Target, a DUF2867 domain-containing protein from Pseudomonadota: MRVTVVDSPPETSLLNAYHEAKAYTDGYSLDLPFEVTLAEYVEAFYTTWLFKLERLVLATLVDKPSNDKQAAELAAGERIIFAAWTLEAREADQILMCDFLSKTRSWLMCDGNRMWFGSAIVPKAVHSNGKAYLGIGFHLLIPFHRLYSKALLRAAAQKLIRLNKAH
Starting binder, a nanobody numbered sequentially: QVQLVQSGGGLVQAGGSLRLSCAASVRDFFFSPMGWYRQAPGKQRELVADILGLDIIAYADSGKGRFTISRDNAKNTVYLQMNRLKPEDTAVYYCHAKRRRRGDEDAWGQGTQVTVSS

The predicted pose of the binder on its target:
Amino acid sequence: MRVTVVDSPPETSLLNAYHEAKAYTDGYSLDLPFEVTLAEYVEAFYTTWLFKLERLVLATLVDKPSNDKQAAELAAGERIIFAAWTLEAREADQILMCDFLSKTRSWLMCDGNRMWFGSAIVPKAVHSNGKAYLGIGFHLLIPFHRLYSKALLRAAAQKLIRLNKAH
Amino acid sequence: QVQLVQSGGGLVQAGGSLRLSCAASVRDFFFSPMGWYRQAPGKQRELVADILGLDIIAYADSGKGRFTISRDNAKNTVYLQMNRLKPEDTAVYYCHAKRRRRGDEDAWGQGTQVTVSS
């Protein structure tokens, strides 16, 4: 399956507000051979084998445990806090999640057979004159982040394809 | 279009406090950059504070340290807490929400008068 790099988020996306505010943003899309709902995509994304590795790290190193029932509740619109994220916004076709340190945003959207995953990284304000705090090694971590983002989207697609074949 | 409904305001003595509220008229989460502007008699409308998401906040110098913007996404409401008010803060205060699409217009609240007596 081919992951497409999205240079600018769609104008209707929740991520676009961060893009227009000049925060770092990236985005990726992937087409499935079948249609998917937002709830199906969100649940699959947060319950892939790859995301479960991240959930294990969050549970053990950051004390932010989670389970698959909570992922299903988030997907159904019945939960606003999941693992290390808080729901910042939700529409019929997309969600925007804010991490517990408020440094990053995760964006998930679907439309028919197309899924999007994107991120925003918000620089910290650090001093009275408004200078942004730039984390050490930020630019060195961007290639890893992009690779990981693509892997997360692929893992979600693989899970959804597997679930679709079982039915 | 989104309608913005303001509440709060009124007359207060210098040194007092007021809290302004602005609710977006939608059922579910409303996500848009929001802020507060004010317009004193004979002056141009000026930014007071804005907020993107939960915590990306900017304040104009005139209210920095005295004013606090906050947001309750569950109620689709933004607040402006104004402390240590000065007569210079006397103005009509407007809630603002930025359009999400370039073809749309920004939304403005009806305005509320804040009068600070000396």

Every structure and effect described here was computed from a structural model, not measured; the effects are likely but unverified.

## Mutant 1: Leu54Lys

Leu54Lys replaced a nonpolar side chain in CDR2, one of the binder's three variable loops, with a long, positively charged one. With this mutation, binding to the target was predicted to be poorer, so the incumbent remained the starting design. Neither version was placed against the target with any confidence, so there were no contacts to explain the drop.

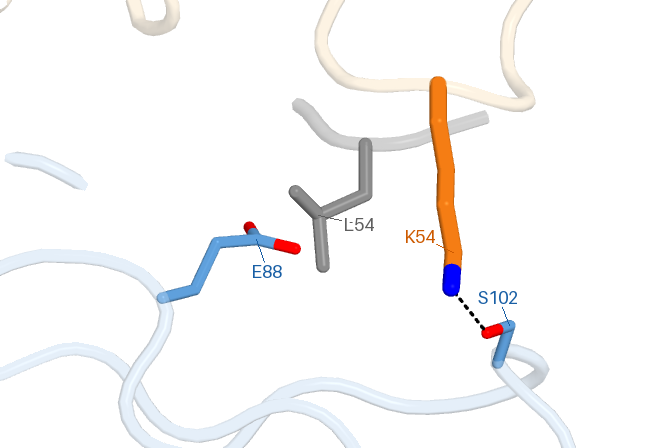
Leu54Lys in close-up, with the old side chain in gray, the new one in orange, and target residues Glu88 and Ser102 in blue. These views use one predicted model apiece and draw its polar contacts as dashes; only those that persist from model to model count as bonds in the text.

## Mutant 2: Gly53Ser

Gly53Ser, also in CDR2, added a small polar side chain where glycine has none. The mutant's engagement with the target likely faded, and the starting design stayed the incumbent. Again the model settled on no reliable placement before or after, so the cause stayed open.

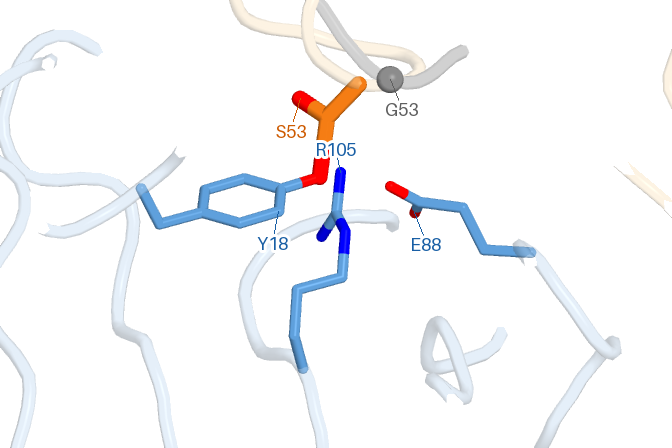
Gly53Ser in close-up, with target residues Tyr18, Glu88 and Arg105.

## Mutant 3: Ser32Tyr + Pro33Leu + Ile57Thr + Ala58Ser

This mutant combined two CDR1 mutations, Ser32Tyr and Pro33Leu, with two in CDR2, Ile57Thr and Ala58Ser. Together they brought in an aromatic ring, removed a rigid proline and made two nonpolar positions polar. In this binder, the set was predicted to reduce binding, and the incumbent was unchanged. With four mutations at once and no dependable contacts, the loss could not be assigned to any one of them.

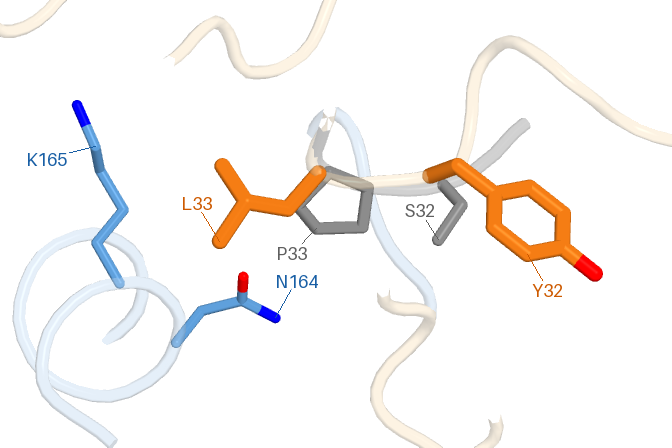
Pro33Leu and Ser32Tyr in close-up, the old binder laid onto the new pose, with target residues Asn164 and Lys165.

## Mutant 4: Leu52Tyr

Leu52Tyr exchanged a compact nonpolar side chain in CDR2 for a larger aromatic one bearing a hydroxyl. Binding was predicted to be poorer, and the starting design was kept. Position 52 had no trustworthy contacts in either model, so whether size or polarity mattered could not be read from the structures.

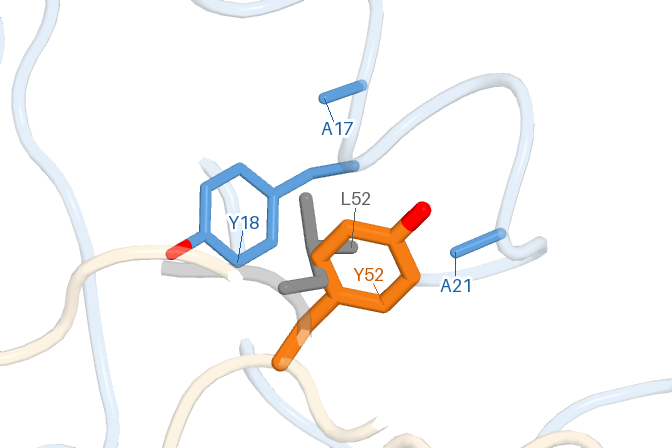
Leu52Tyr in close-up, with target residues Ala17, Tyr18 and Ala21.

## Mutant 5: Phe29Gly

Phe29Gly removed a large aromatic side chain from CDR1. The mutant's engagement with the target likely intensified, and it became the incumbent, so Gly29 was carried forward. Gly29 made only slight contact with the target's Glu91, too little to account for the gain. Relief of crowding by the bulky ring is possible, but the earlier design had no reliable placement to compare. From here on, the incumbent's contacts could be read.

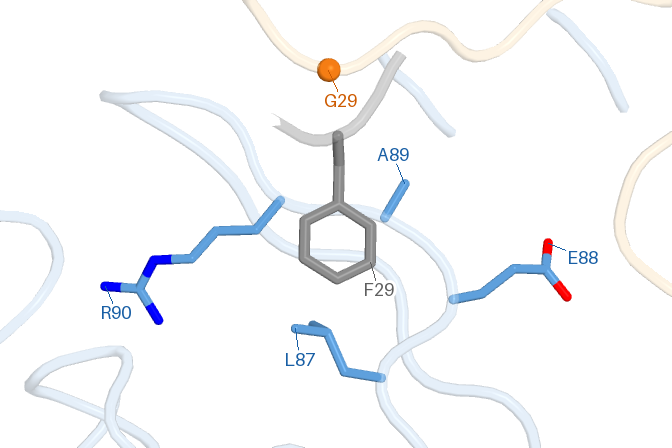
Phe29Gly in close-up, with target residues Leu87, Glu88, Ala89 and Arg90.

## Mutant 6: Leu52Arg + Arg101Ala

Leu52Arg put a positive charge in CDR2, while Arg101Ala took one out of CDR3. In this binder, the pair was predicted to reduce binding, and the Gly29 design stayed the incumbent. There, Leu52 had nestled against Ala17 and Tyr18 on a target helix, and Arg101 had lightly met Glu11 and Thr12 in a loop. The mutant kept no reliable contact at either position. A charged side chain probably suits the surface around Ala17 poorly, but the pair does not show which mutation did the harm.

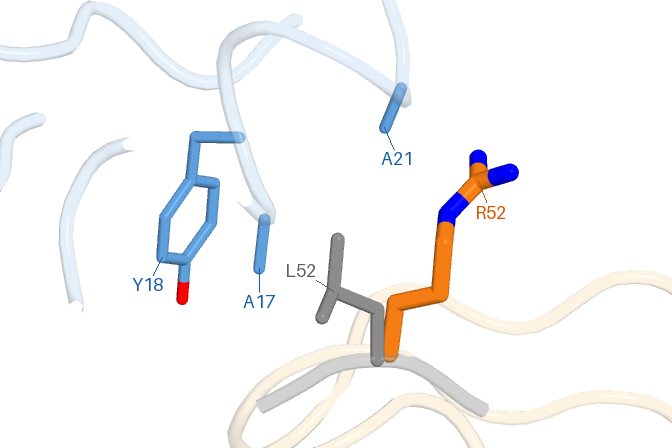
Leu52Arg in close-up, the mutant laid onto the earlier design's pose, with target residues Ala17, Tyr18 and Ala21.

## Mutant 7: Leu52Ala

Leu52Ala tested position 52 alone, trimming the side chain to a single methyl group. Binding was predicted to be far poorer, and the incumbent stood. The leucine's contacts with the target's Ala17 and Tyr18 gave way to no confident placement. Alanine is nonpolar too, so the likely problem was lost size: too little side chain to cover that patch of helix.

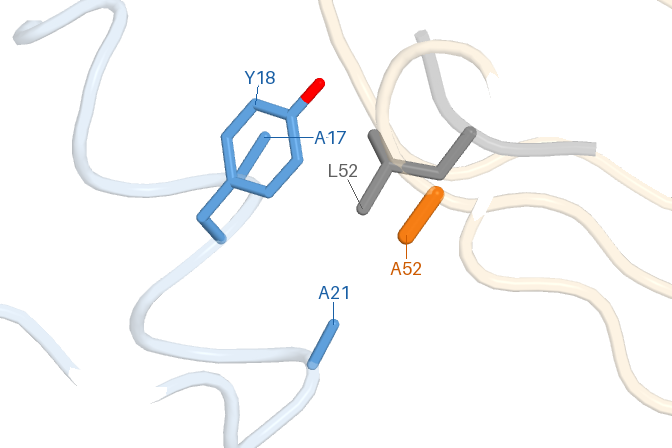
Leu52Ala in close-up, with target residues Ala17, Tyr18 and Ala21.

## Mutant 8: Phe31Ser

Phe31Ser replaced a CDR1 aromatic ring with a small polar side chain. The mutant's engagement with the target likely remained about steady, and the incumbent, with Phe31, was retained. Phe31 had packed against the target's Glu88 and Ala89. Ser31 touched both only lightly, along with Leu14, Ala17 and Leu96. Elsewhere, the binder's Lys98 gained a salt bridge with the target's Glu20, which may have offset the lost packing.

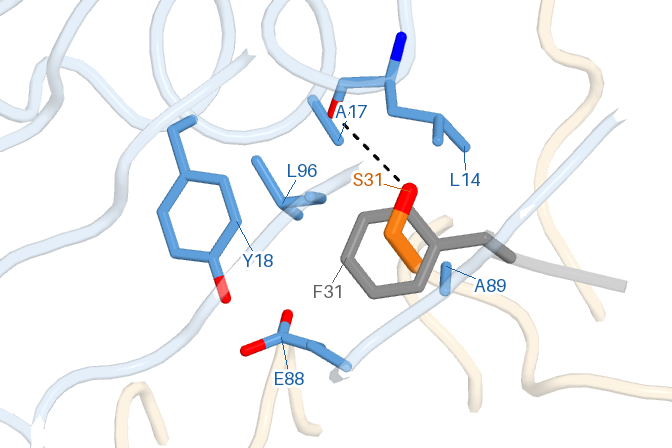
Phe31Ser in close-up, with target residues Leu14, Ala17, Tyr18, Glu88, Ala89 and Leu96.

## Mutant 9: Phe31Met + Leu52Ile

Phe31Met in CDR1 and Leu52Ile in CDR2 each exchanged one nonpolar side chain for another. In this binder, the pair was predicted to reduce binding greatly, so neither mutation was kept. The incumbent's packing of Phe31 on Glu88 and Ala89, and of Leu52 on Ala17 and Tyr18, had no dependable counterpart in the mutant. Nonpolar character alone was evidently not enough, and side-chain shape may have mattered, though the two effects cannot be separated.

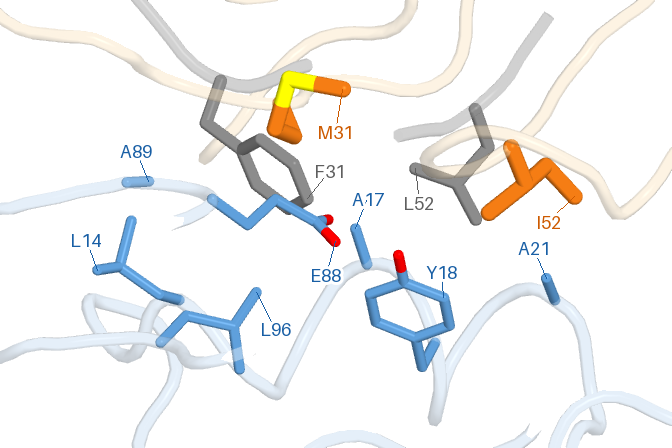
Leu52Ile and Phe31Met in close-up, with target residues Leu14, Ala17, Tyr18, Ala21, Glu88, Ala89 and Leu96.

## Mutant 10: Leu52Val + Gly53Met

Leu52Val shortened one CDR2 side chain, while Gly53Met added a long one next to it. Binding was predicted to be poorer, and the incumbent kept both original residues. Leu52 had covered Ala17 and Tyr18, and Gly53 had sat lightly beside Tyr18 and Glu88; the mutant had no confident placement. Valine may have reached too little of the helix, or methionine may have crowded it. The pair leaves both possible.

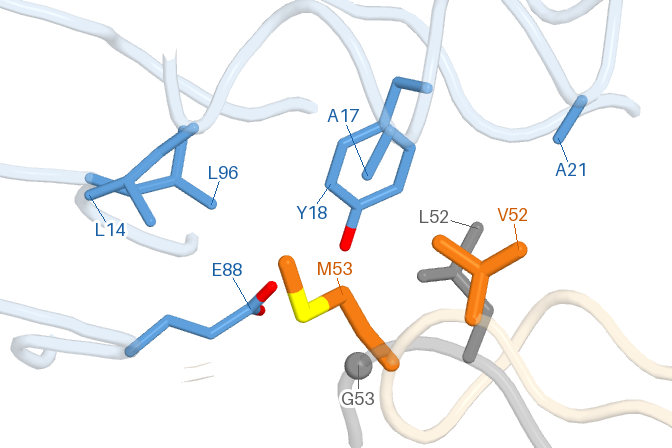
Gly53Met and Leu52Val in close-up, with target residues Leu14, Ala17, Tyr18, Ala21, Glu88 and Leu96.

## Mutant 11: Phe31Leu + Asp55Thr

Phe31Leu replaced an aromatic side chain in CDR1 with a smaller nonpolar one, and Asp55Thr removed a negative charge from CDR2. The mutant's engagement with the target likely held about steady, and the incumbent was not replaced. Leu31 packed on Leu14, Ala17 and Glu88. Asp55 had hydrogen-bonded to the target's Ser102 and formed a salt bridge with Arg105; Thr55 hydrogen-bonded to Arg105 and packed on Val122. Packing by the binder's Leu54 and Ile56 was lost, so gains and losses may roughly have cancelled.

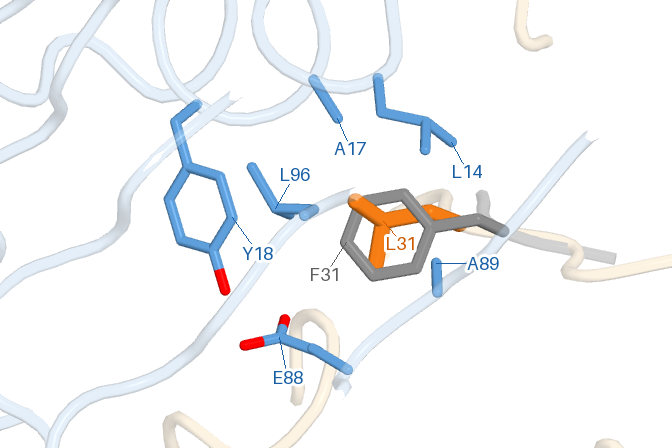
Phe31Leu in close-up, with target residues Leu14, Ala17, Tyr18, Glu88, Ala89 and Leu96.

## Mutant 12: Arg102Lys

Arg102Lys exchanged one positively charged CDR3 side chain for another. In this binder, the mutation was predicted to boost binding, and Lys102 joined Gly29 in the new incumbent. The backbone of residue 102 hydrogen-bonded to the target's Glu11 both before and after, but the lysine also packed on Glu11. Lys98 gained a salt bridge with Glu20 as well. These added contacts with acidic residues plausibly explain the gain.

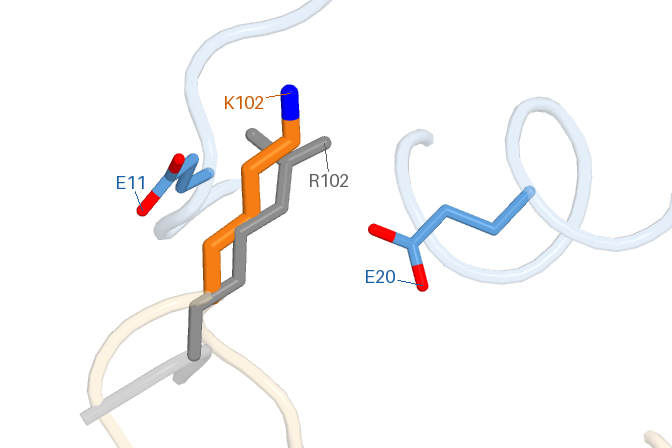
Arg102Lys in close-up, with target residues Glu11 and Glu20.

## Mutant 13: Gly53Arg

Gly53Arg placed a long, charged side chain in CDR2 where there had been none. Binding was predicted to be far poorer, and the incumbent kept Gly53. The glycine had only brushed the target's Tyr18 and Glu88, and the arginine had no reliable placement. Glu88 offers an opposite charge, so the likelier obstacle was bulk in a tight spot.

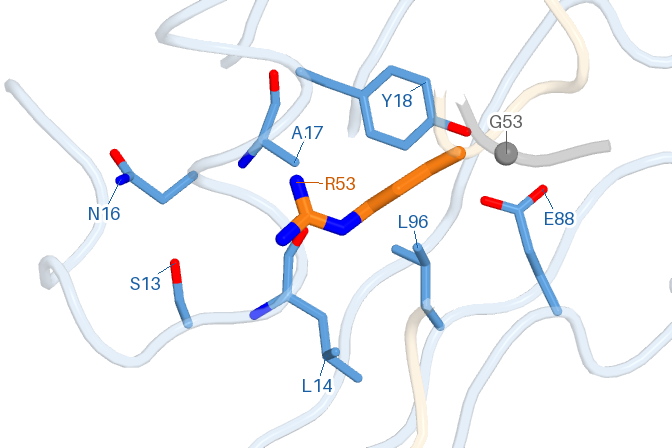
Gly53Arg in close-up, the mutant laid onto the earlier design's pose, with target residues Ser13, Leu14, Asn16, Ala17, Tyr18, Glu88 and Leu96.

## Mutant 14: Pro33Leu + Leu54Gly + Ala58Asn + Arg100Tyr

This mutant joined Pro33Leu in CDR1, Leu54Gly and Ala58Asn in CDR2, and Arg100Tyr in CDR3. Its engagement with the target likely intensified, and all four mutations were carried forward. Arg100 had hydrogen-bonded to the backbone of Thr12 and formed a salt bridge with Glu91. Tyr100 instead packed across Thr12, Ser13, Leu14, Ala17 and Glu91, while its backbone hydrogen-bonded to Glu91. The binder also shifted: Phe30 gained packing on Ile80 and Leu87 and a backbone-to-backbone hydrogen bond with Arg90, while Phe31 lost its packing on the helix. The tyrosine's broad ring probably suited this mixed surface, but the other three mutations, which showed no steady contacts of their own, may have contributed.

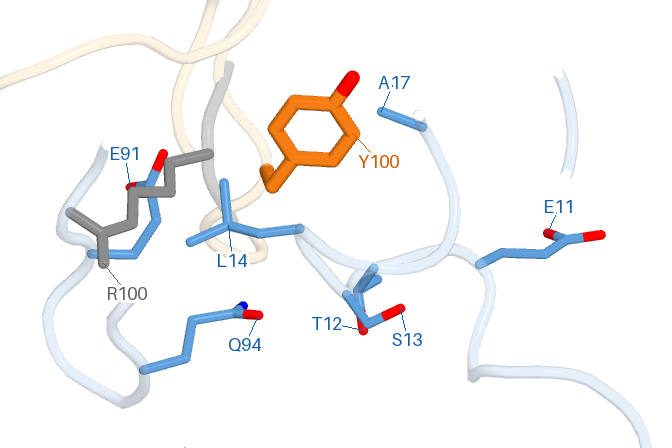
Arg100Tyr in close-up, the old binder laid onto the new pose, with target residues Glu11, Thr12, Ser13, Leu14, Ala17, Glu91 and Gln94.

## Mutant 15: Asp55Glu + Ile56Val

Asp55Glu lengthened an acidic CDR2 side chain, and Ile56Val slightly trimmed its nonpolar neighbor. In this binder, the pair was predicted to boost binding greatly, and both mutations entered the incumbent. Glu55 kept the hydrogen bond to Ser102 and the salt bridge with Arg105, but not Asp55's salt bridge with Lys124. Val56 touched Ala21 and Val122 more lightly than Ile56 had, and lost Tyr18. Contacts from Arg99 and Tyr100 to Glu91 also disappeared. The listed contacts therefore do not explain so large a gain.

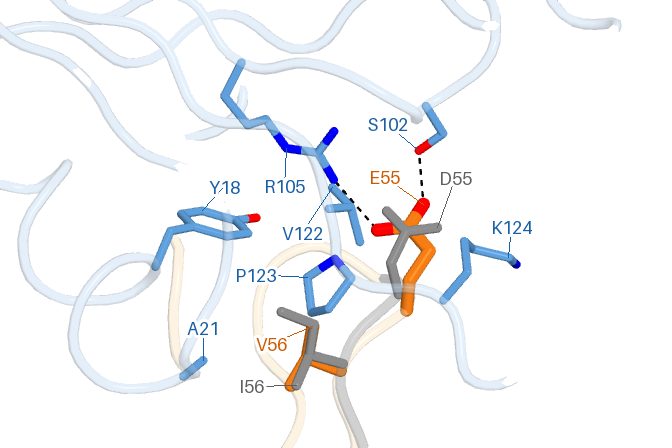
Asp55Glu and Ile56Val in close-up, with target residues Tyr18, Ala21, Ser102, Arg105, Val122, Pro123 and Lys124.

## Mutant 16: Ser32Asn

Ser32Asn exchanged a small polar CDR1 side chain for a larger polar one. Binding was predicted to be poorer, so Ser32 stayed. The serine had hydrogen-bonded to Glu88; the asparagine bonded to the backbone of Leu14 instead, while packing on Glu88 and Ala89. Glu55 lost its salt bridge with Arg105, a likely cost, although the backbone of Gly53 gained a hydrogen bond to that arginine.

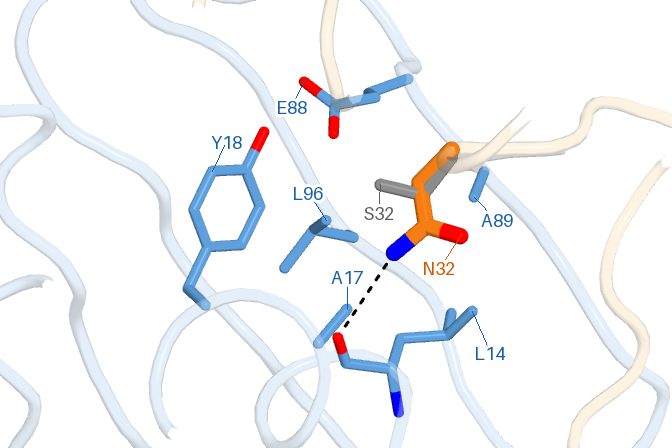
Ser32Asn in close-up, with target residues Leu14, Ala17, Tyr18, Glu88, Ala89 and Leu96.

## What this target wants from a binder

The last incumbent, mutant 15, was the best overall, with predicted binding far better than the starting design's: QVQLVQSGGGLVQAGGSLRLSCAASVRDGFFSLMGWYRQAPGKQRELVADILGGEVINYADSGKGRFTISRDNAKNTVYLQMNRLKPEDTAVYYCHAKRYRKGDEDAWGQGTQVTVSS

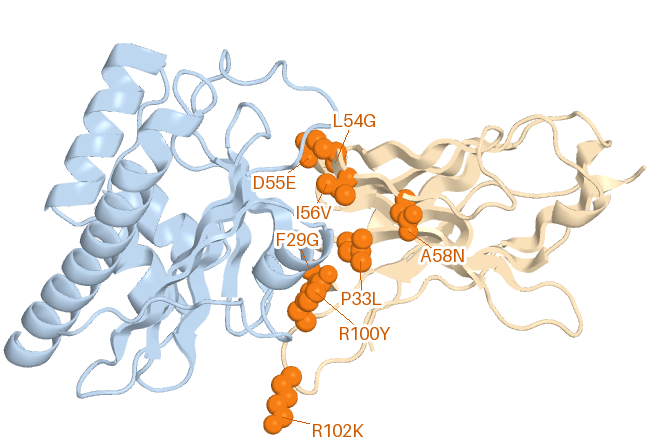
The whole final complex, with the target in pale blue, the binder in pale orange, and side chains that differ from the start as orange spheres.

The predictions favored leucine at position 52, packed on the target's Ala17 and Tyr18. Alanine and tyrosine each did worse alone, and arginine, isoleucine and valine did worse in company. Beside it, they favored glycine at 53: serine and arginine both lowered predicted binding, so side chains there are best avoided.

At position 55, an acid suited Ser102 and Arg105. Glutamate arrived with Val56 in the largest gain, but threonine, paired with Phe31Leu, roughly held level, so the charge was not shown to be essential. Ser32, bonded to Glu88, was favored over asparagine.

In CDR3, a broad aromatic at 100 appeared to suit Thr12, Ser13, Leu14 and Ala17, though Tyr100 was never tested alone. Arg101 met Glu91, Ala92 and Asp93, and Lys102 was favored over arginine. Asp104 sat near Glu91, a like-charge pairing worth avoiding in principle, though no mutant tested it.

In CDR1, glycine was favored over phenylalanine at 29, while Phe30 packed on Ile80, Leu87 and Ala89. Position 31 looked more tolerant: serine, and leucine alongside Asp55Thr, changed little before the binder shifted.